Editing an antibody against a Bacillus MarR family regulator

Target, a MarR family transcriptional regulator from Bacillus (possibly one domain of it): MNSYFERVSSNLNHDDLAVLTYLNQNDASIKLKAMSKQEVIEESSKAGMTLSEAAIRKALYRLEALMFIEIVPGSRNHKLMITDFGTSALLSQLERIDS

Starting antibody Fv: VH: EVQLVESGGGLIQPGGSLRLSCAASGLTNEYYEFSWVRQAPGKGLEWVSVIFTQGFRRYADSVKGRFTISRDNSKNTLYLQMNSLRAEDTAVYYCARIAGDDSSWGQGTLVTVSS VL: DIQMTQSPSSLSASVGDRVTITCQASQDIDTKANWYQQKPGKAPKLLIYDSSKLQTGVPSRFSGSGSGTDFTFTISSLQPEDIATYYCQQSWRLPSTFGQGTRLEIK

Backbone model:
């Protein structure tokens, strides 16, 4: 990945990173495990962050525009997947625990 | 109701190490975001570190490389391993949830770094 | 990192007064400003989240407003129990940062 990808990834805000984390934790990188917007909202509540529907919707728009998530083709409920770009962006923002 | 209780504070010499614990109760799953926030005597609040379940972690620049946040979900316990302690790390350390409308804070545990 | 600059650093007012505290973010944080009250010897307590939303159980004399970079916290009629230090905090980007605090005293 180039410096553009690194700059975009480093500019993700808290909600963007949280949404990518929820999708990644639920293996929403495959069609069968894709998540609806409501399921993402429910995950934020379980995580103790309690993001509003509006905040989640704004994060989803940003992430979709960046191609870090996508709507499952043909999905009636507009289910969401994390893409390979989204996974790479999330992993680039992780910090390793010292051994 | 989520309740947080910190422990492990004490007096330590510069260069020493301490491990703080934060016992959480009232949680319904293992995905909670947790932060450490510290407050030096008579000073303001300073964010120290955050952890999500999947190993996503962030640290304030002042502690990066010296402090490690971790979690044991089987015990619902959050940890802060503090190495190479300095006088400026002297503070009350709070375990907290601060990212949304659901806010929980422990009572704090005092860490004093002095010769 | 996003700096939160809080003003004033200390304030004295009389019971019944309207109190206003401001906070400026070093960059646009949308509505992701939160306000905390901390009484001596206690942990901070969330009063206002998402700029203007009142936390459950918080008296209606507390309010907040703003978006972008400029945020305001108001106590409409100061009460004796409101003696505390108040902090703004941004939850827009990591690391989440706090203002330096405003110490409020009663005349």
């Amino acid at each position: 990945m180039n410096s553009y990808f690194e700059r975009v990834s480093s500019n993700l805000n808290h909600d963007d990173l949280a949404v990518l984390t929820y999708l990644n934790q639920n293996d929403a990188s495959i069609k069968l495990k894709a998540m609806s917007k409501q399921e993402v909202i429910e995950e934020s509540s379980k995580a103790g962050m309690t993001l509003s529907e509006a905040a989640i919707r704004k994060a989803l728009y940003r992430l979709e525009a960046l191609m870090f998530i996508e709507i499952v083709p043909g999905s009636r409920n507009h289910k969401l997947m994390i893409t390979d770009f989204g996974t790479s962006a999330l992993l680039s923002q992780l910090e390793r625990i010292d051994s | 109701e989520v309740q947080l209780v910190e422990s492990g504070g004490g007096l330590i010499q510069p260069g020493g190490s301490l491990r703080l614990s934060c016992a959480a109760s009232g949680l319904t799953n293992e995905y909670y975001e947790f932060s450490w926030v510290r407050q030096a005597p008579g000073k303001g609040l300073e964010w120290v570190s955050v952890i999500f379940t999947q190993g996503f972690r962030r640290y304030a620049d002042s502690v990066k490389g010296r402090f490690t946040i971790s979690r044991d979900n089987s015990k619902n316990t959050l940890y802060l391993q503090m190495n190479s302690l300095r006088a400026e790390d002297t503070a009350v350390y709070y375990c907290a949830r601060i990212a949304g409308d659901d806010s929980s804070w422990g009572q704090g545990t005092l860490v004093t770094v002095s010769s | 990192d996003i700096q939160m600059t809080q003003s004033p650093s200390s304030l004295s007012a009389s019971v019944g007064d309207r109190v206003t505290i401001t906070c400026q973010a070093s960059q646009d944080i949308d509505t992701k400003a939160n306000w905390y009250q901390q009484k001596p010897g206690k942990a901070p307590k969330l009063l206002i989240y998402d700029s203007s939303k009142l936390q459950t159980g918080v008296p209606s004399r507390f309010s907040g407003s703003g978006s972008g970079t400029d945020f305001t916290f108001t106590i409409s009629s100061l009460q004796p129990e409101d003696i505390a230090t108040y902090y703004c905090q941004q939850s827009w980007r990591l690391p989440s940062t706090f203002g330096q605090g405003t110490r409020l005293e009663i005349k």

The site includes helical residues such as His14, Asp15, Thr21 and Gln25, the stretch from Lys46 to Leu51, and the end of the chain from Leu90 to Ile97. Target residues have no prefix, while H: and L: mark the antibody's heavy and light chains, each numbered sequentially rather than by an antibody scheme. All structures and effects on binding described here are computed, and none comes from a laboratory measurement. Each mutant is compared with the parent, the best design up to that point.

1. What does adding a hydroxyl in CDR-H2, with H:Phe52Tyr, do? Prediction: it is expected to hurt. The phenylalanine rests against Thr21, whereas the tyrosine only grazes His14 and Met49. Hydrogen bonds from H:Glu33 to His14 and H:Asp101 to Thr50 also disappear, though H:Arg97 gains one to the Gly48 backbone. The hydroxyl may be hard to accommodate here.

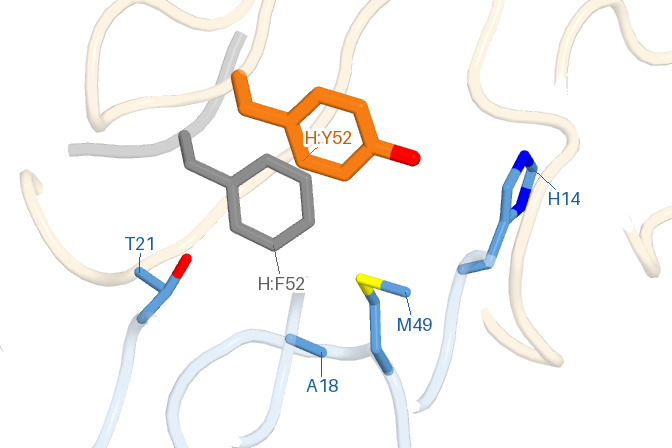
H:Phe52Tyr near His14, Ala18, Thr21 and Met49, with the old side chain in gray, the new one in orange and target residues in blue. Throughout, dashed lines are the polar contacts of just the one model drawn; a bond that most other predictions lack is treated as absent in the text.

2. How does H:Glu33Arg, a charge reversal in CDR-H1, fare? Prediction: binding is reduced. Both side chains hydrogen-bond to His14, and the mutant even adds contacts through CDR-H2. Keeping that bond is evidently insufficient, perhaps because this part of the target suits an acid better than a bulky cation.

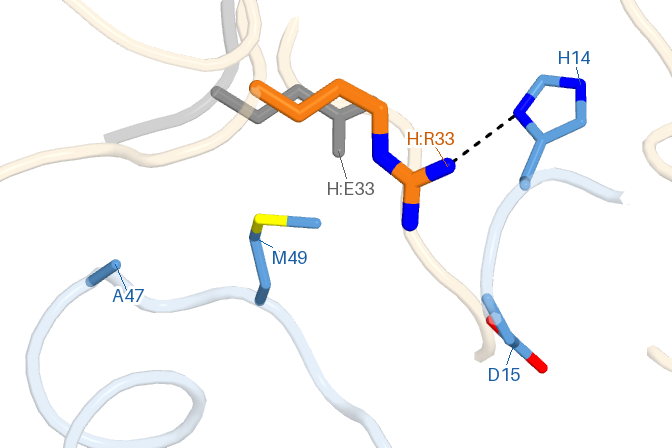
H:Glu33Arg with target His14, Asp15, Ala47 and Met49.

3. What follows from removing a methyl group in CDR-H3 with H:Ala99Gly? Prediction: the edit is beneficial. The alanine's contact with Met49 goes, as does a hydrogen bond from H:Arg58 to Gln93. However, H:Phe52 now reaches Leu94, H:Phe56 reaches Thr21, and H:Gly55 forms a backbone hydrogen bond with Ile97. Glycine may let the antibody settle differently against the target. This mutant becomes the parent.

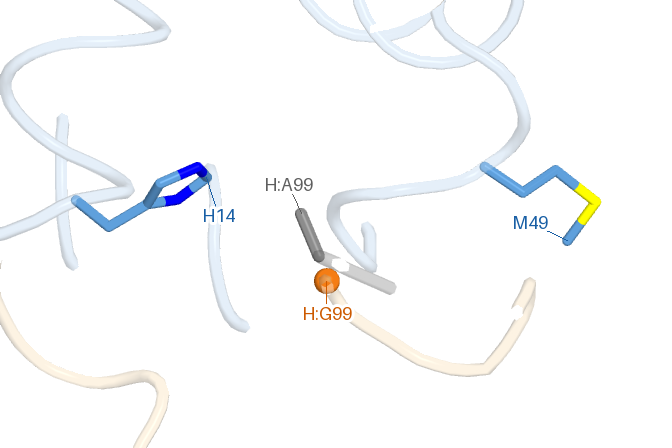
H:Ala99Gly beside target His14 and Met49.

4. And if a CDR-H2 side chain is removed, with H:Gln54Gly? Prediction: binding is improved. Glutamine lies against Tyr22 and Gln25, while glycine merely brushes Gln25 and Arg96. H:Thr53 takes up contact with Gln25 and H:Tyr59 with Glu95, although the H:Gly55 bond to Ile97 and a salt bridge from H:Arg57 to Glu95 are lost. Glycine's backbone freedom may suit this turn. The parent now carries both new glycines.

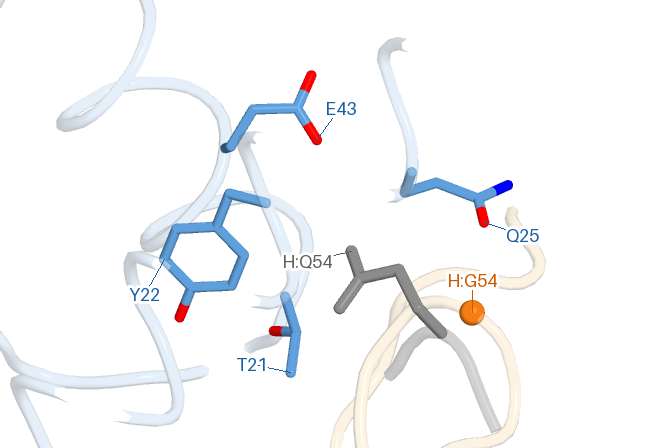
H:Gln54Gly with target Thr21, Tyr22, Gln25 and Glu43.

5. What happens when H:Asp101Ser in CDR-H3 is combined with L:Arg93Glu in CDR-L3? Prediction: the pair is strongly deleterious. Serine gives up the aspartate's contact with Thr50. Glutamate touches Asn13 instead of packing against Asn11 and hydrogen-bonding to its backbone, a bond for which a carboxylate has no hydrogen to donate. This mutant alone cannot apportion the damage.

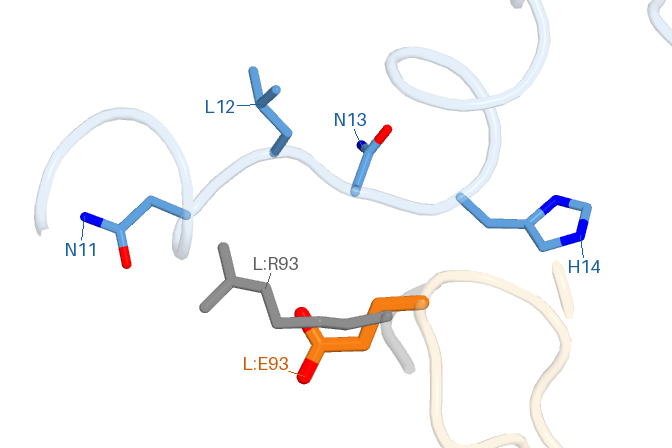
L:Arg93Glu beside target Asn11, Leu12, Asn13 and His14.

6. How about H:Phe56Tyr in CDR-H2 together with L:Arg93Ser? Prediction: binding is essentially unchanged. Tyrosine keeps the ring's packing against Thr21, Leu90, Leu94 and Arg96, and hydrogen-bonds to Asn24 and Arg96. Serine loses Asn11 and scarcely reaches His14. Either both edits are tolerated or a gain offsets a loss. The parent stays.

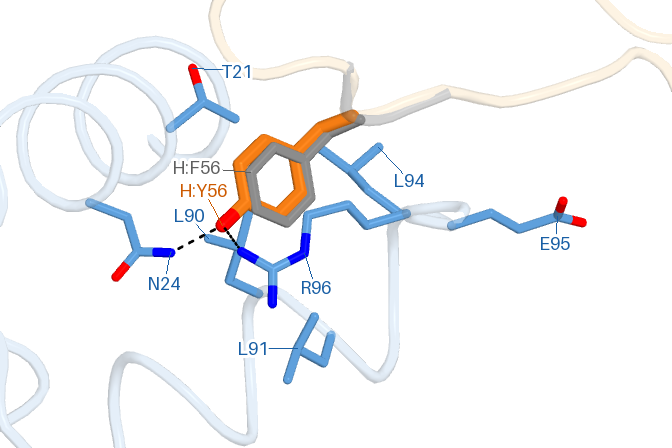
H:Phe56Tyr among target Thr21, Asn24, Leu90, Leu94 and Arg96.

7. What does H:Asp101Ser do alone? Prediction: it is neutral. Serine again leaves Thr50, but neighboring H:Asp102 picks up a hydrogen bond to it. The large loss in mutant 5 therefore seems to come from L:Arg93Glu, alone or in combination. Since serine was tolerated at L:93 in mutant 6, the trouble may be a negative charge near target Asp15.

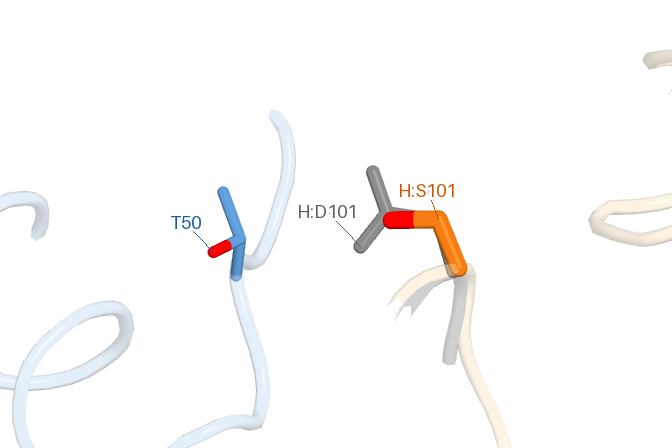
H:Asp101Ser next to target Thr50.

8. What is the effect of H:Glu33Ala with H:Asp101His, replacing two acids? Prediction: together they are expected to hurt badly. In this parent, H:Glu33 packs against His14, hydrogen-bonds to it, and makes a backbone hydrogen bond with Ala47. Alanine keeps none of this. The histidine only skims Thr50, Leu51 and Ser52, and H:Tyr31 loses Gln25 and Lys46. Either edit could contribute.

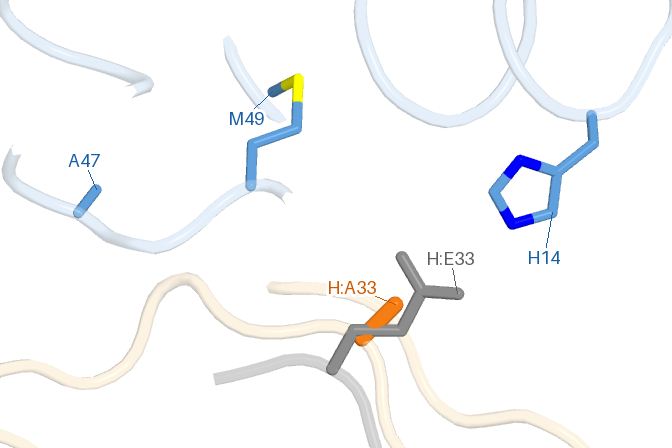
H:Glu33Ala with target His14, Ala47 and Met49.

9. Where does H:Glu33Asn lead when paired with H:Ile51Arg in CDR-H2? Prediction: binding is greatly reduced. The shorter, uncharged asparagine touches Ala47 but loses both of the glutamate's hydrogen bonds. H:51 has no stable target contact as either residue, so any effect there is probably indirect, perhaps through the antibody's own packing. A restored salt bridge from H:Arg57 to Glu95 does not compensate.

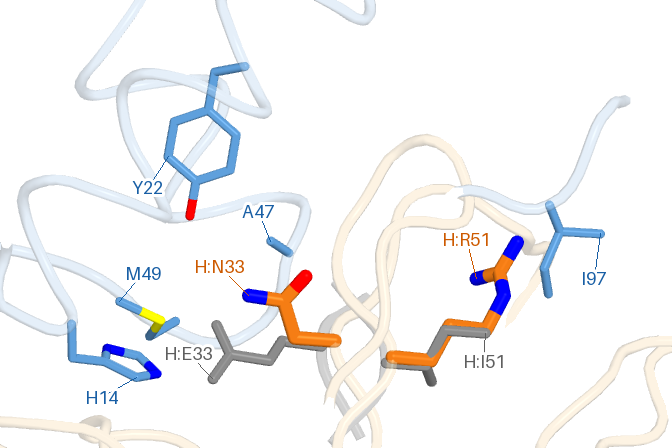
H:Glu33Asn and H:Ile51Arg with target His14, Tyr22, Ala47, Met49 and Ile97.

10. What comes of exchanging a ring for an amide, with H:Phe56Gln? Prediction: the exchange is deleterious. Glutamine still meets Thr21 and Leu94 and hydrogen-bonds to Asn24, but it loses Leu90 and Arg96. One polar bond seems a poor substitute for a broad aromatic face on this partly hydrophobic patch.

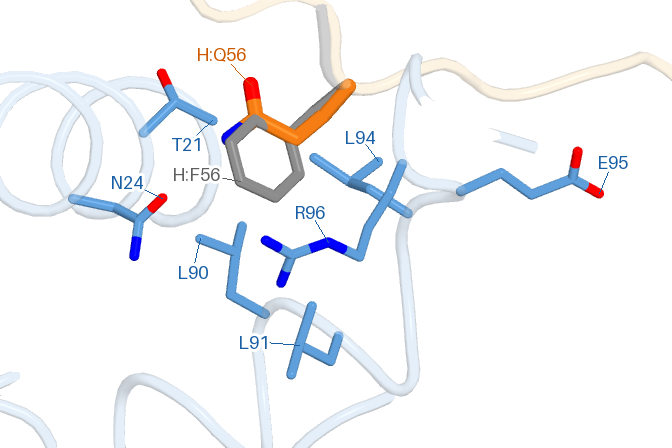
H:Phe56Gln among target Thr21, Asn24, Leu90, Leu94 and Arg96.

11. How does the single edit H:Glu33Ser perform? Prediction: binding is sharply reduced. Serine lets go of His14, loses the backbone bond with Ala47, and only just reaches Ala47 and Met49. It is probably too short to take the glutamate's place. A change at H:33 alone can thus cause a loss like those of mutants 8 and 9.

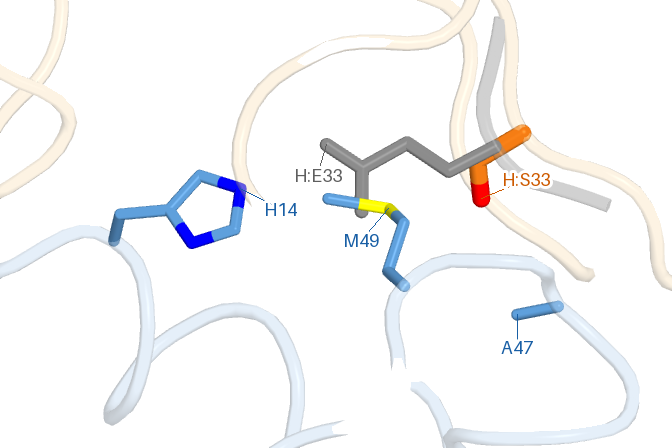
H:Glu33Ser with target His14, Ala47 and Met49.

12. What about a larger side chain in CDR-L3, with L:Ser91Phe? Prediction: the edit is neutral. A glancing contact with His14 becomes real packing, as suits two rings, yet the design is no better overall. There appears to be room here but little to gain, and the edit is not kept.

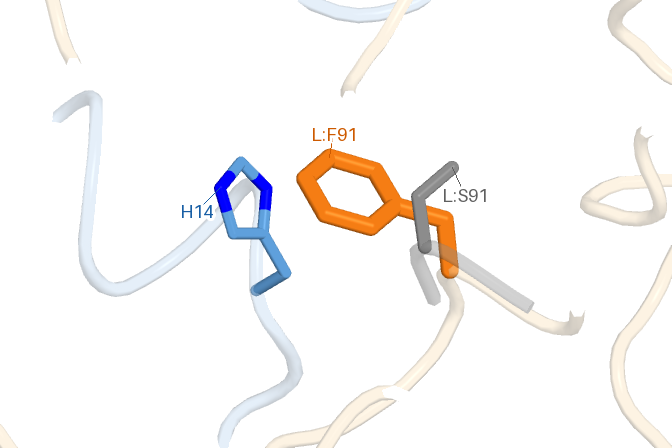
L:Ser91Phe beside target His14.

13. Does H:Tyr32Leu in CDR-H1 change anything? Prediction: binding stays about the same. Tyrosine covers Ala47 and Gly48, leucine only Gly48. Nearby contacts reshuffle: H:Asn29 and H:Tyr31 pick up Ala47, while H:Glu33 loses its backbone bond to that residue. The ring seems dispensable, and the parent is retained.

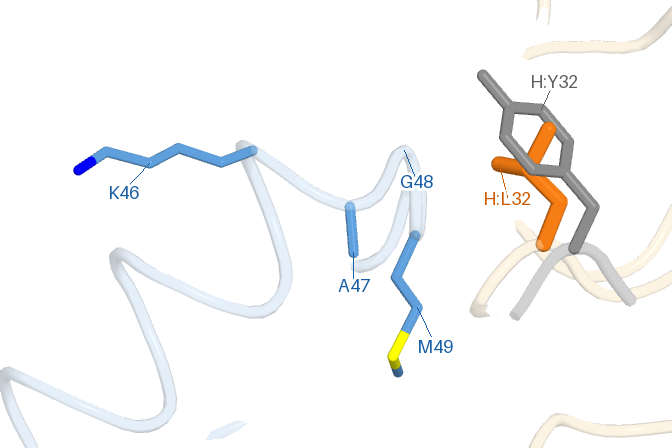
H:Tyr32Leu with target Lys46, Ala47, Gly48 and Met49.

14. How does a hydrophobic replacement, H:Glu33Leu, compare? Prediction: it is expected to hurt. Leucine holds neither His14 nor Ala47, and a new contact between H:Phe52 and Met49 does not make up for it. Considering all the variants at H:33, the position seems to need glutamate's combination of reach and acidity.

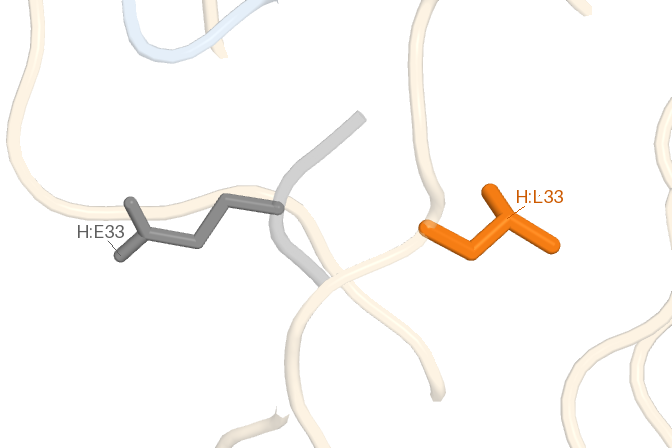
H:Glu33Leu, with the old binder laid onto the new pose and no target residue close enough to be drawn.

15. What does the small, branched side chain of H:Phe56Val bring? Prediction: binding is reduced. Of the phenylalanine's partners, valine retains only Leu94, and new hydrogen bonds from H:Arg58 to Gln93 fail to offset the loss. Read alongside the tyrosine and glutamine variants, this suggests that the patch wants the size and flat shape of a ring.

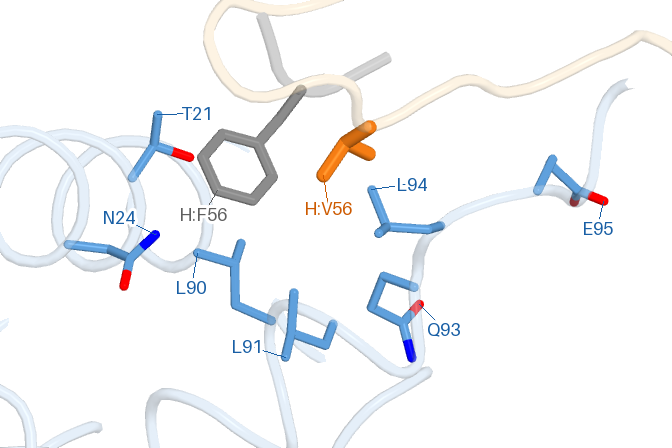
H:Phe56Val near target Thr21, Asn24, Leu90 and Leu94.

16. What happens to CDR-H2 with H:Arg57Gly? Prediction: binding is more or less unchanged. The arginine's packing against Ile97 goes, but the backbone hydrogen bond with Glu95 survives, as it needs no side chain. H:Gly55 also bonds to the Ile97 backbone, and H:Phe56 reaches Leu91. This position appears to work mainly through its main chain. The edit is not carried forward.

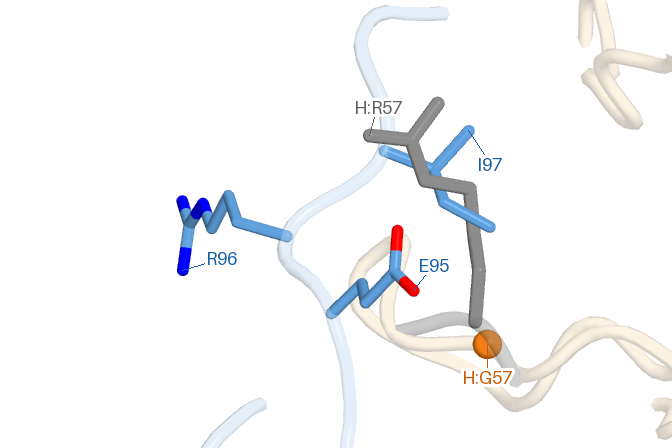
H:Arg57Gly beside target Glu95, Arg96 and Ile97.

17. What results from H:Tyr32Gln together with L:Lys32Arg in CDR-L1? Prediction: the pair is expected to help. Glutamine trades the tyrosine's packing on Ala47 and Gly48 for a hydrogen bond to the Lys46 backbone. Arginine keeps the lysine's salt bridge with Asp15, and its guanidinium may engage the carboxylate more favorably. Neither edit is tested alone, so the credit belongs to the pair, and both are kept.

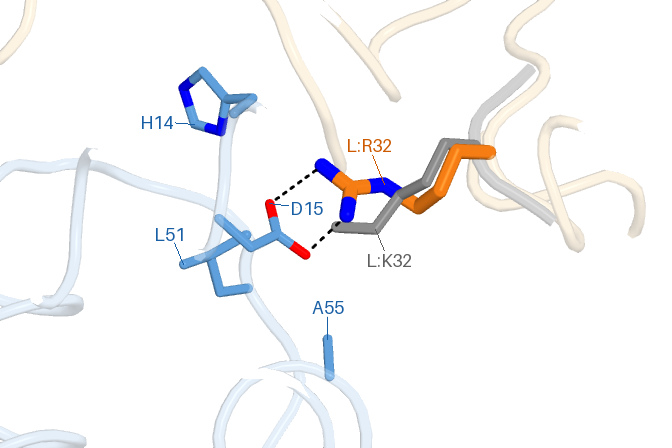
L:Lys32Arg with target His14, Asp15, Leu51 and Ala55.

Mutant 17 is the best design overall, carrying H:Tyr32Gln, H:Gln54Gly, H:Ala99Gly and L:Lys32Arg. Its predicted binding is far better than the starting antibody's, and its interface is modelled with confidence.

Final design: VH: EVQLVESGGGLIQPGGSLRLSCAASGLTNEYQEFSWVRQAPGKGLEWVSVIFTGGFRRYADSVKGRFTISRDNSKNTLYLQMNSLRAEDTAVYYCARIGGDDSSWGQGTLVTVSS VL: DIQMTQSPSSLSASVGDRVTITCQASQDIDTRANWYQQKPGKAPKLLIYDSSKLQTGVPSRFSGSGSGTDFTFTISSLQPEDIATYYCQQSWRLPSTFGQGTRLEIK

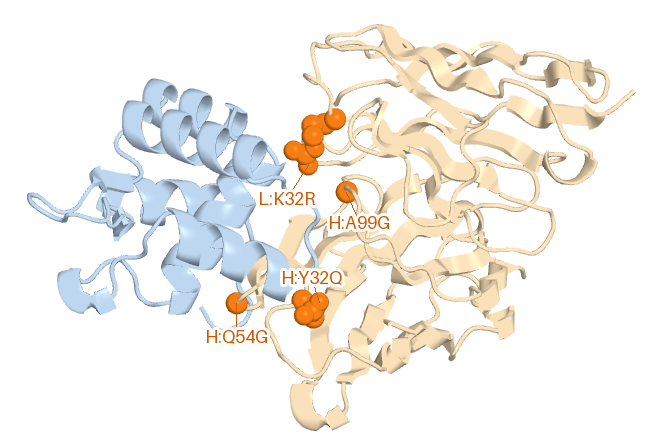
The whole final complex, with the target in pale blue, the binder in pale orange and side chains that differ from the start as orange spheres.

What does this target want from a binder? The predictions favor glutamate at H:33 facing His14, phenylalanine at H:52 against His14, Ala18, Thr21 and Leu94, and an aromatic ring at H:56 spanning Thr21, Leu90 and Leu94. They also favor glycine at H:54 and H:99, and the pairing of H:Gln32, bonded to the Lys46 backbone, with L:Arg32, opposite Asp15. The modelled interface further includes a salt bridge from L:Asp30 to Lys58 and backbone bonds from L:Trp92 to His14 and H:Arg57 to Glu95. There is some latitude in the side chains at H:57, H:101 and L:91. The predictions argue against replacing H:Glu33, adding a hydroxyl at H:52, giving up the ring at H:56, and probably placing an acid at L:93.